The target is a response regulatory domain-containing protein from Pseudomonadota.

Target sequence: MDKPLDDRRPFALVVDDDALILMDASDILSDAGFRPLEASNVDAAEAVLIEYAAEITLLFTDVQMPGDRNGFDLARLTAERWPDIGILIASAVADPHPELMPEGAMFVRKPFSQDVIYDHLRRLLPEGKKPEPLKAKTRAH

Starting minibinder sequence: SPLTLREELLQTLAAIGKLGASDEQQREFKAIFKEYKDVGGREDDAIRSRLRALLARIERAAQ

Modelled complex:
């Protein structure tokens, strides 16, 4: 099946082992104008990055996941290998250790709302990487 | 039931994936999850009741 021409929006990769959070974040990012990709652990997320990095503009990852590596490890790998991908890290704790985050990454506390995510994305992403719906939602300030 | 409201939400999401749900039912599930977030993830009998009613409708439609 051919991809529609208007579906050339950038990908956002959402990484969380919680199916409810994956659904919620994917809906928020889809409404912002991204095409969401999902992974439930670091190994799966890395495979998606290797295959789709040229079209991914955002990594949105939880910190705690099963396996040998966590969301900080994924964020640092991503920043090292694909430095143009914006990184947003989600955590249930109020004070993530920002010294563990790659430079330029941002943090959001769980549970998150759509408005909080949009505010972070507008600060995180350069203008040329913002999908149009994300830009339009800021015009009503 | 020993399930927390969060566990019931996960159960219903799995049922949507396995059994299917109409667009309206999926929107209703997302609205229920939003209410759950709005109460800070607390146990809430009204939310639980809405969720159980939705799951029952999804299960009946799949028969």
């Amino acid at each position: 099946m051919d991809k529609p021409l208007d579906d050339r929006r950038p990908f956002a990769l959402v990484v969380d082992d919680d199916a409810l959070i994956l659904m919620d974040a994917s809906d928020i990012l889809s409404d912002a104008g991204f095409r969401p990709l999902e992974a439930s652990n670091v190994d799966a997320a890395e495979a998606v990055l290797i295959e789709y990095a040229a079209e991914i503009t955002l990594l949105f990852t939880d910190v705690q996941m099963p396996g040998d590596r966590n969301g900080f490890d994924l964020a640092r790998l991503t920043a090292e290998r694909w430095p143009d991908i914006g990184i947003l890290i989600a955590s249930a704790v109020a004070d993530p250790h920002p010294e563990l985050m790659p430079e330029g990454a941002m943090f959001v506390r769980k549970p998150f709302s759509q408005d909080v995510i949009y505010d972070h994305l507008r600060r995180l992403l350069p203008e040329g990487k913002k999908p149009e719906p994300l830009k339009a939602k800021t015009r009503a300030h | 039931s020993p399930l927390t409201l969060r566990e019931e939400l996960l159960q219903t999401l799995a049922a949507i994936g396995k059994l299917g749900a109409s667009d309206e039912q999926q929107r209703e599930f997302k609205a229920i999850f939003k209410e759950y977030k709005d109460v800070g993830g607390r146990e809430d009998d009204a939310i639980r009741s809405r969720l159980r009613a939705l799951l029952a409708r999804i299960e009946r439609a799949a028969q």

All structures and binding outcomes here are computed, and none has been tested experimentally.

## Round 1: binder Lys34

With glutamine in place of Lys34, binding is predicted to deteriorate, so the starting design remains the incumbent. Neither side chain steadily touches the target from this helix 2 position. Binder Arg6 gains contact with target Leu20, but binder Lys37 loses its hydrogen bond to the backbone of target Phe112, which suggests an indirect cost.

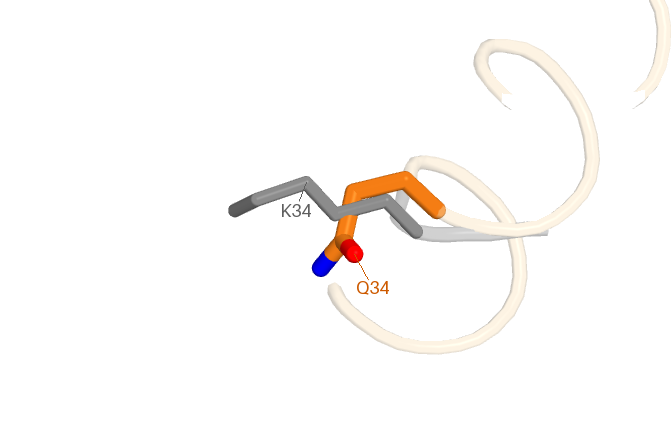
Glutamine (orange) in place of Lys34 (gray), with no target residue (blue in other close-ups) near enough to draw. These views use one predicted model apiece and draw its polar contacts as dashes; only those that persist from model to model count as bonds in the text.

## Round 2: binder Leu10

Valine in place of Leu10 is tried; modelled binding holds about steady, and the incumbent stays. On helix 1, valine keeps leucine's contact with target Leu20, which binder Arg6 now also touches. A smaller hydrophobic side chain seems sufficient here.

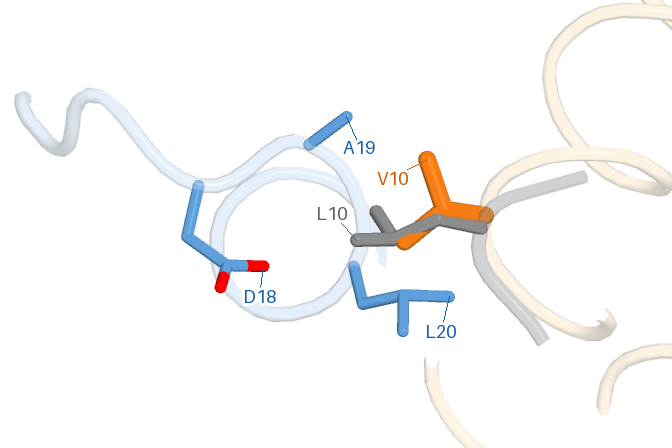
Valine in place of Leu10, with target Asp18, Ala19 and Leu20.

## Round 3: binder Phe33

Histidine in place of Phe33 yields a binder expected to grip far less firmly than the incumbent. From helix 2, phenylalanine lies against target Leu20, Met23 and Asp24. Histidine loses Asp24, and binder Lys37 loses its hydrogen bond to the target backbone. The smaller, more polar ring probably covers this largely hydrophobic patch poorly.

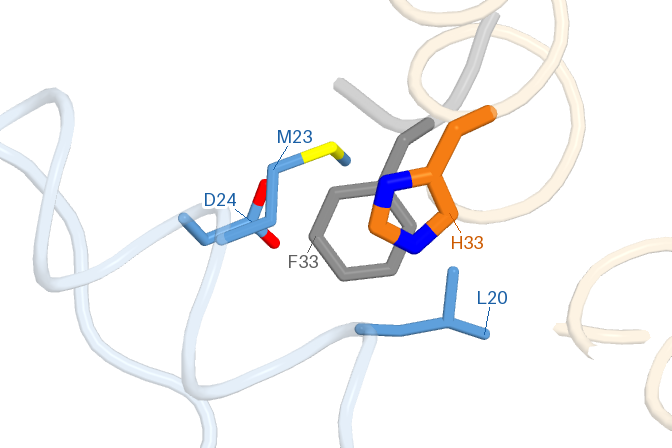
Histidine in place of Phe33, with target Leu20, Met23 and Asp24.

## Round 4: binder Leu9 and Phe33

The variant with arginine in place of Leu9 and isoleucine in place of Phe33 binds far worse, by prediction. Both original residues touch target Leu20, from helices 1 and 2 respectively. The variant cannot be placed reliably, so its contacts are unknown. Either the added charge or the missing ring could be responsible.

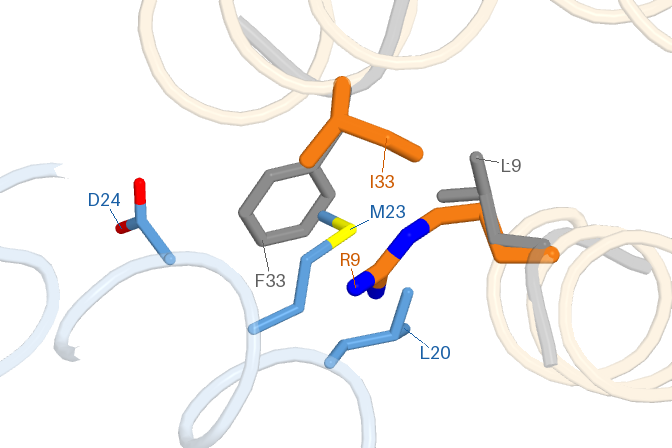
Arginine in place of Leu9 and isoleucine in place of Phe33, overlaid on the incumbent's pose, with target Leu20, Met23 and Asp24.

## Round 5: binder Leu10 and Leu13

Methionine in place of Leu10 and tyrosine in place of Leu13 together sharply reduce predicted affinity. On helix 1, methionine retains target Leu20, while tyrosine keeps target Ala19 and Leu20 and adds Met23. Binder Leu9 loses touch with target Leu20. These shifts do not clearly explain so large a drop, and neither mutation can be blamed alone.

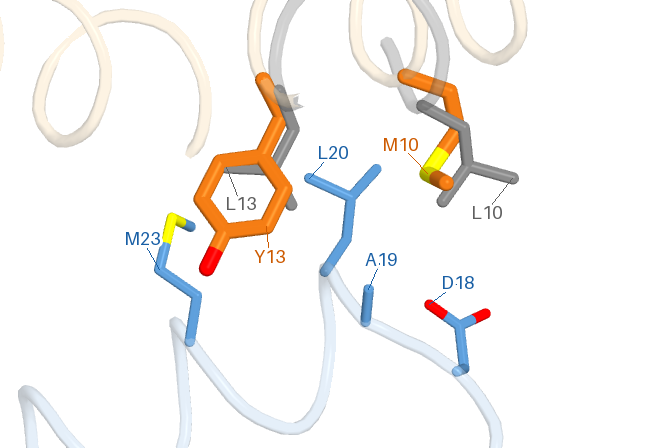
Methionine in place of Leu10 and tyrosine in place of Leu13, with target Asp18, Ala19, Leu20 and Met23.

## Round 6: binder Lys37

Arginine in place of Lys37 is expected to impair binding. The salt bridge from helix 2 to target Asp24 survives, but the hydrogen bond to the backbone of target Phe112 does not. Lysine's compact charged tip may fit between these partners better than arginine's broad one.

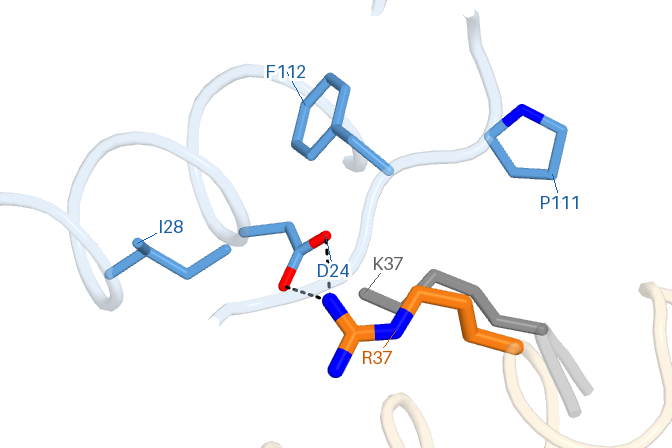
Arginine in place of Lys37, with target Asp24, Ile28, Pro111 and Phe112.

## Round 7: binder Lys30

With histidine in place of Lys30, predicted binding persists essentially unchanged, and the incumbent stays. On helix 2, lysine rests against target Met23 and Asp27, forming a salt bridge with the latter. Histidine keeps Met23 and hydrogen-bonds to Asp27, while binder Arg6 picks up target Leu20. These contacts may make up for the lost bridge.

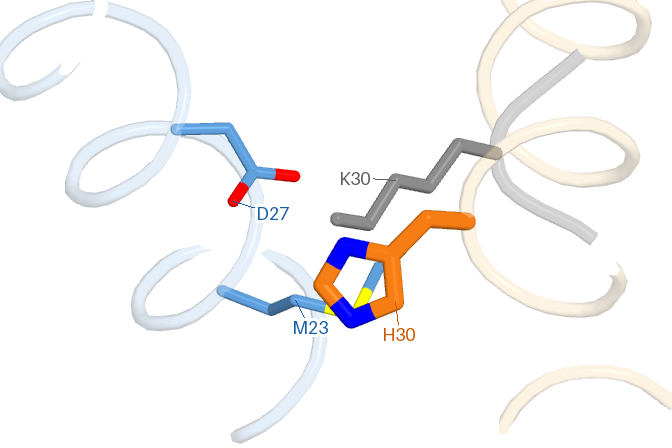
Histidine in place of Lys30, with target Met23 and Asp27.

## Round 8: binder Phe33 and Lys37

Asparagine is tried in place of both Phe33 and Lys37; modelled binding drops steeply. No dependable bound arrangement emerges. Short, neutral asparagines probably replace neither the ring's cover of target Leu20 and Met23 nor the salt bridge to target Asp24, though this round cannot separate the effects.

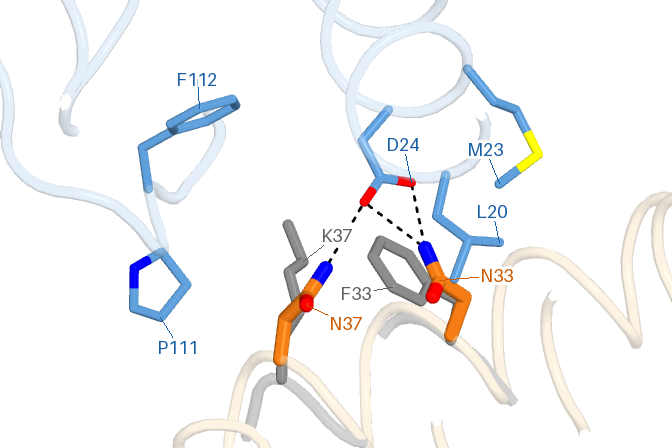
Asparagine in place of both Phe33 and Lys37, with target Leu20, Met23, Asp24, Pro111 and Phe112.

## Round 9: binder Leu9 and Lys30

Phenylalanine in place of Leu9 and arginine in place of Lys30 yield a binder predicted to grip about as firmly as the incumbent, which stays. Phenylalanine meets target Leu20 as leucine does. Arginine preserves the contacts with target Met23 and Asp27, salt bridge included. Both mutations appear to conserve the relevant chemistry.

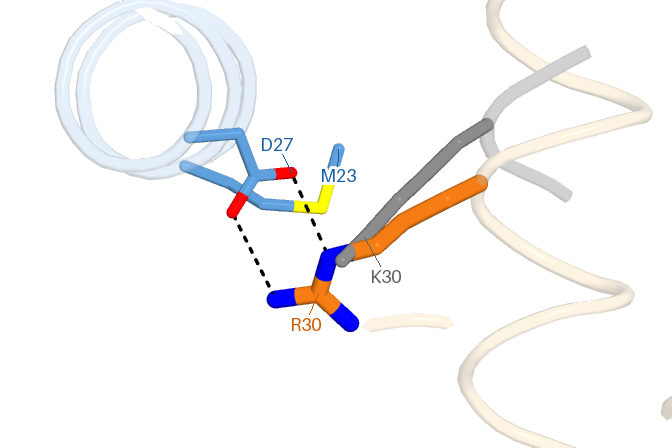
Arginine in place of Lys30, with target Met23 and Asp27.

## Round 10: binder Leu13 and Phe33

The variant with isoleucine in place of Leu13 and glutamate in place of Phe33 is computed to bind far worse. Its placement is too uncertain to assign contacts. Glutamate would put negative charge where the ring meets target Leu20, Met23 and acidic Asp24, a plausible penalty. Isoleucine may also fit target Ala19 and Leu20 less well than leucine.

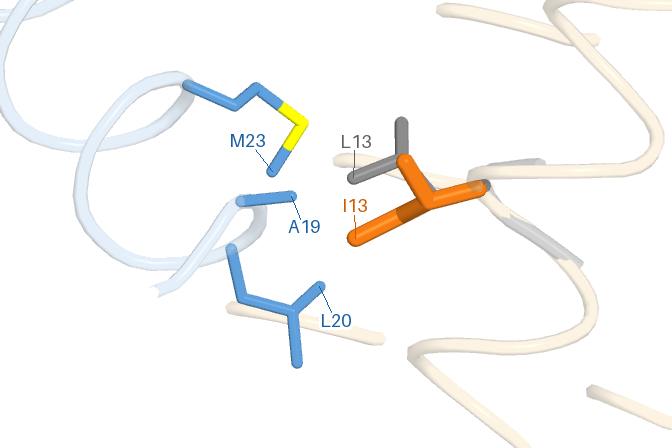
Isoleucine in place of Leu13, overlaid on the incumbent's pose, with target Ala19, Leu20 and Met23.

## Round 11: binder Arg6

Tyrosine in place of Arg6 enhances predicted affinity, and this variant becomes the incumbent. On helix 1, arginine's salt bridge to target Asp18 gives way to a hydrogen bond, and tyrosine also lies against target Asp18 and Leu20. A ring bearing a hydroxyl seems well suited to this boundary between acidic and hydrophobic surface.

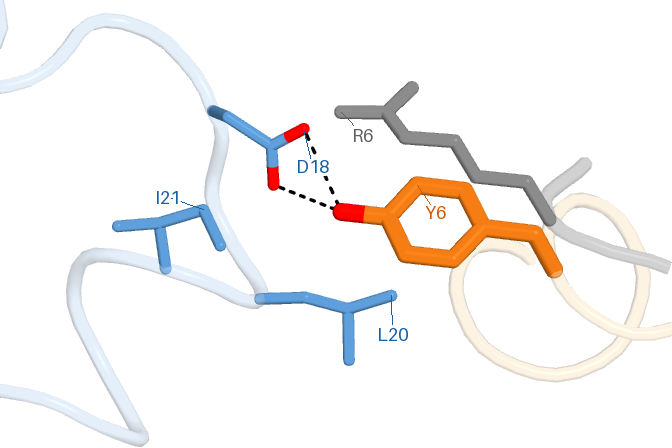
Tyrosine in place of Arg6, with target Asp18, Leu20 and Ile21.

## Round 12: binder Leu9 and Leu13

Arginine in place of Leu9 with methionine in place of Leu13 is expected to impair binding severely. Both leucines touch target Leu20, and the variant has no trustworthy pose to compare. As in round 4, charge beside that hydrophobic residue is a suspect, but neither round isolates the arginine.

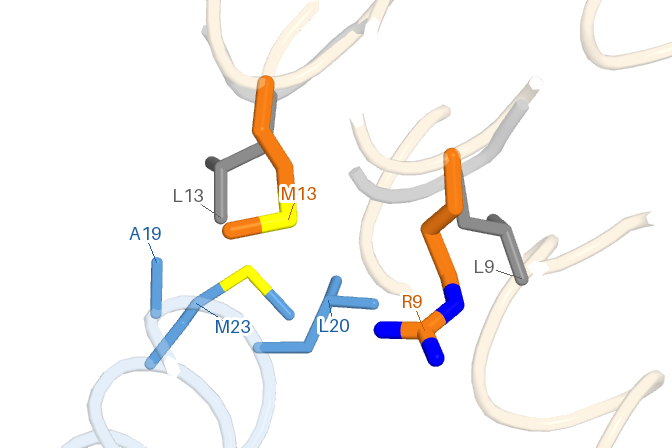
Arginine in place of Leu9 and methionine in place of Leu13, overlaid on the incumbent's pose, with target Ala19, Leu20 and Met23.

## Round 13: binder Leu9

With isoleucine in place of Leu9, binding is predicted to deteriorate. Both touch target Leu20, so the contacts leave the loss unexplained. Isoleucine's branching next to the backbone may suit this helical position less well.

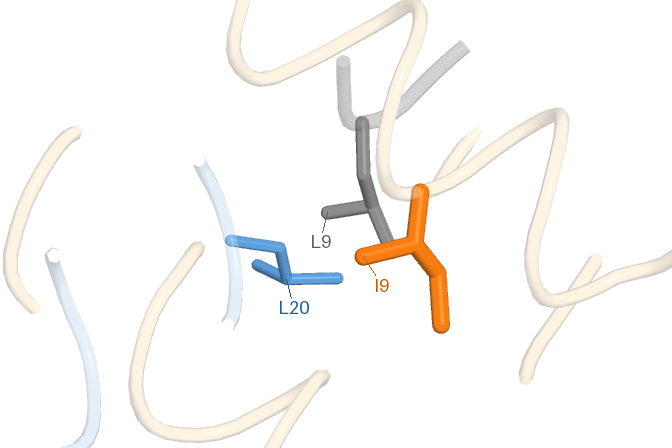
Isoleucine in place of Leu9, with target Leu20.

## Round 14: binder Lys37

Histidine in place of Lys37 is tried; modelled binding falls sharply. The salt bridge to target Asp24 disappears, and histidine only grazes target Pro111 and Phe112. It is shorter and mostly uncharged, and arginine's milder loss in round 6 also suggests that reach and positive charge matter here.

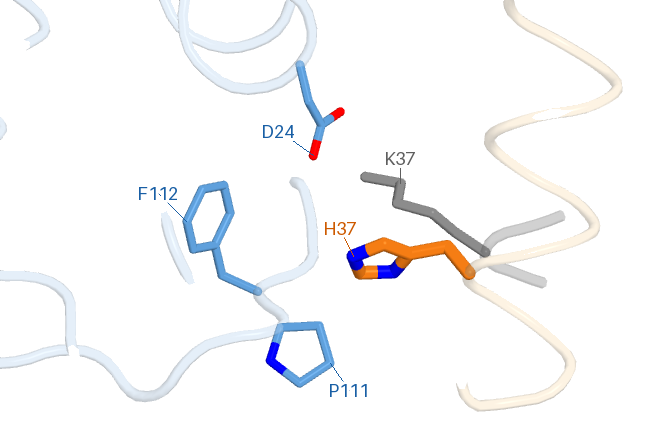
Histidine in place of Lys37, with target Asp24, Pro111 and Phe112.

## Round 15: binder Leu10

Tyrosine in place of Leu10 yields a binder expected to grip less firmly than the incumbent. It keeps target Leu20 and adds Ala19, so lost contact is not the explanation. The ring may be too bulky for a position that tolerates valine.

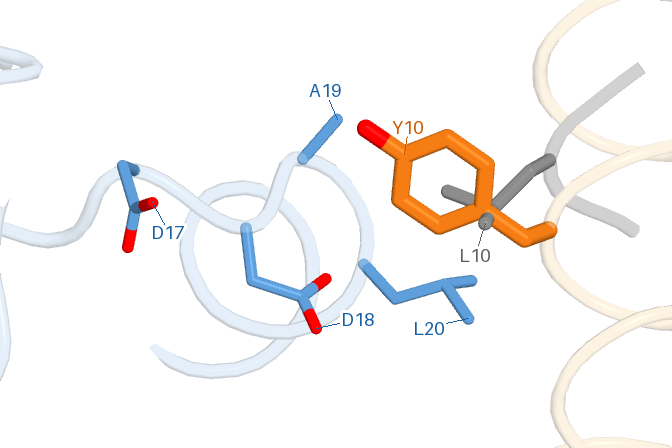
Tyrosine in place of Leu10, with target Asp17, Asp18, Ala19 and Leu20.

## Round 16: binder Leu9

The variant with phenylalanine in place of Leu9 binds about the same, by prediction, and is not carried forward. Contact with target Leu20 persists. In line with round 9, the larger hydrophobic side chain seems to fit without adding anything.

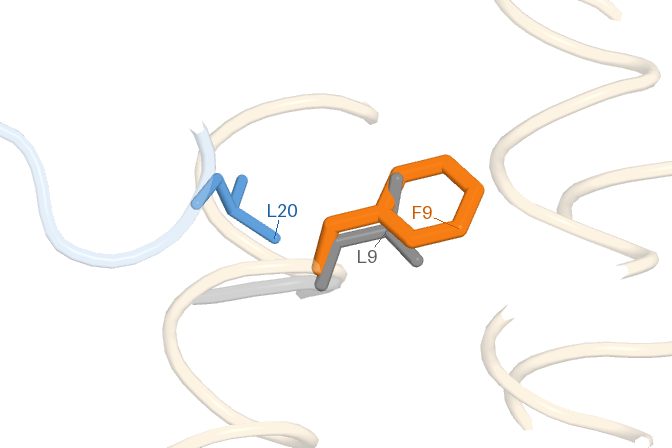
Phenylalanine in place of Leu9, with target Leu20.

## Round 17: binder Leu10 and Leu13

Glutamine in place of Leu10 and tryptophan in place of Leu13 enhance predicted affinity, and both join Tyr6 in the new incumbent. Glutamine keeps target Leu20 and adds a hydrogen bond to target Asp18. Tryptophan retains target Ala19 and Leu20 and reaches Met23, while binder Leu9 leaves target Leu20.

Round 5 shows the same gain of Met23 and loss of Leu9's contact with the opposite outcome, so reaching Met23 is not enough. The new hydrogen bond, the fit of the larger ring, or both may make the difference.

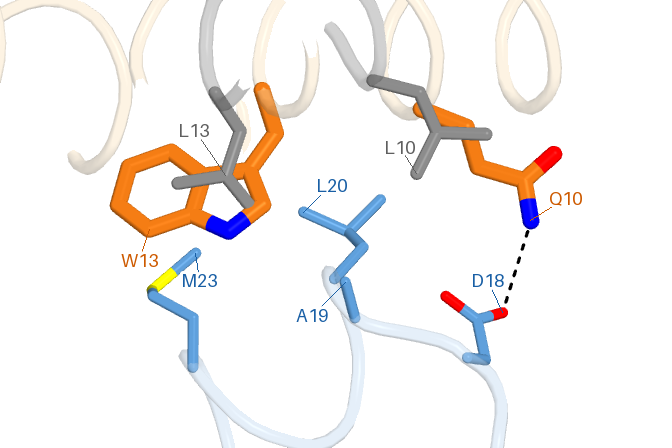
Glutamine in place of Leu10 and tryptophan in place of Leu13, with target Asp18, Ala19, Leu20 and Met23.

## Round 18: binder Ala53

Aspartate in place of Ala53 is expected to make little difference to binding, and the incumbent stays. Neither residue has a lasting target contact from helix 3, which probably explains why the charge is tolerated.

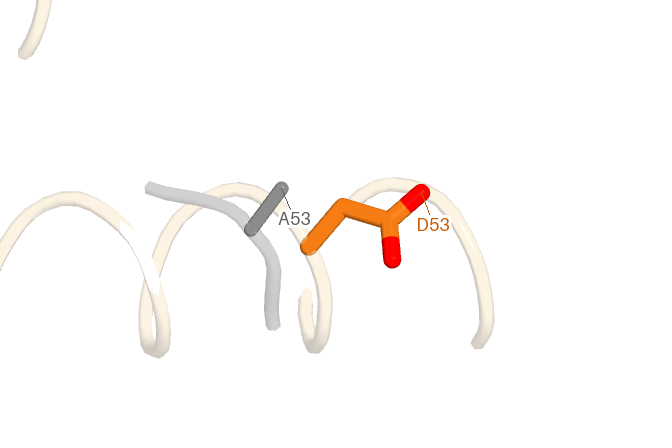
Aspartate in place of Ala53, with no target residue near enough to draw.

## What the target wants

The best design is the round 17 variant, carrying Tyr6, Gln10 and Trp13. It is predicted to bind far better than the start, through a confidently modelled interface.

Final sequence: SPLTLYEELQQTWAAIGKLGASDEQQREFKAIFKEYKDVGGREDDAIRSRLRALLARIERAAQ

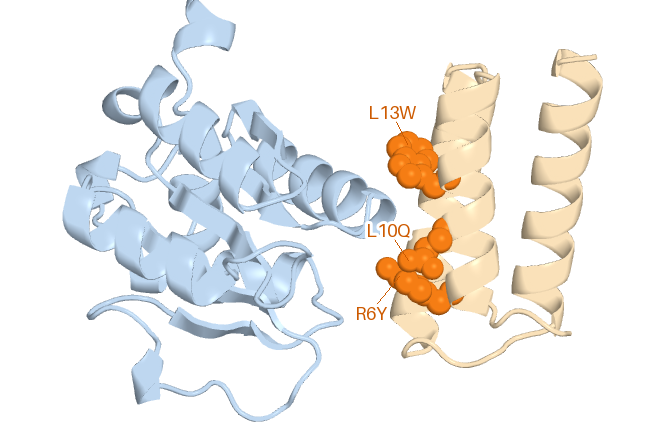
The final complex, with the target pale blue, the binder pale orange and side chains that differ from the start as orange spheres.

The predictions favor hydrophobic cover over target Ala19, Leu20 and Met23, bordered by polar partners for the target's aspartates. Binder Trp13, Phe29 and Phe33 supply that cover. Every variant lacking Phe33 fares far worse, while Phe29 is never varied. Binder Tyr6 and Gln10 each touch target Leu20 and hydrogen-bond to target Asp18, although Gln10 and Trp13 are supported only as a pair.

At binder position 37, the predictions favor lysine, which pairs with target Asp24 and reaches the backbone of target Phe112. Position 30 can engage target Asp27 with lysine, histidine or arginine, the last tried only alongside Phe9. Position 9 accepts leucine or phenylalanine in earlier designs, but makes no steady target contact in the final one.

The predictions disfavor polar replacements for Phe33, histidine or arginine at 37, isoleucine at 9, tyrosine at 10, and Met10 paired with Tyr13. Arginine at 9 is suspect too. Glutamine at 34 also lowers predicted binding, so even a position without direct target contact can matter.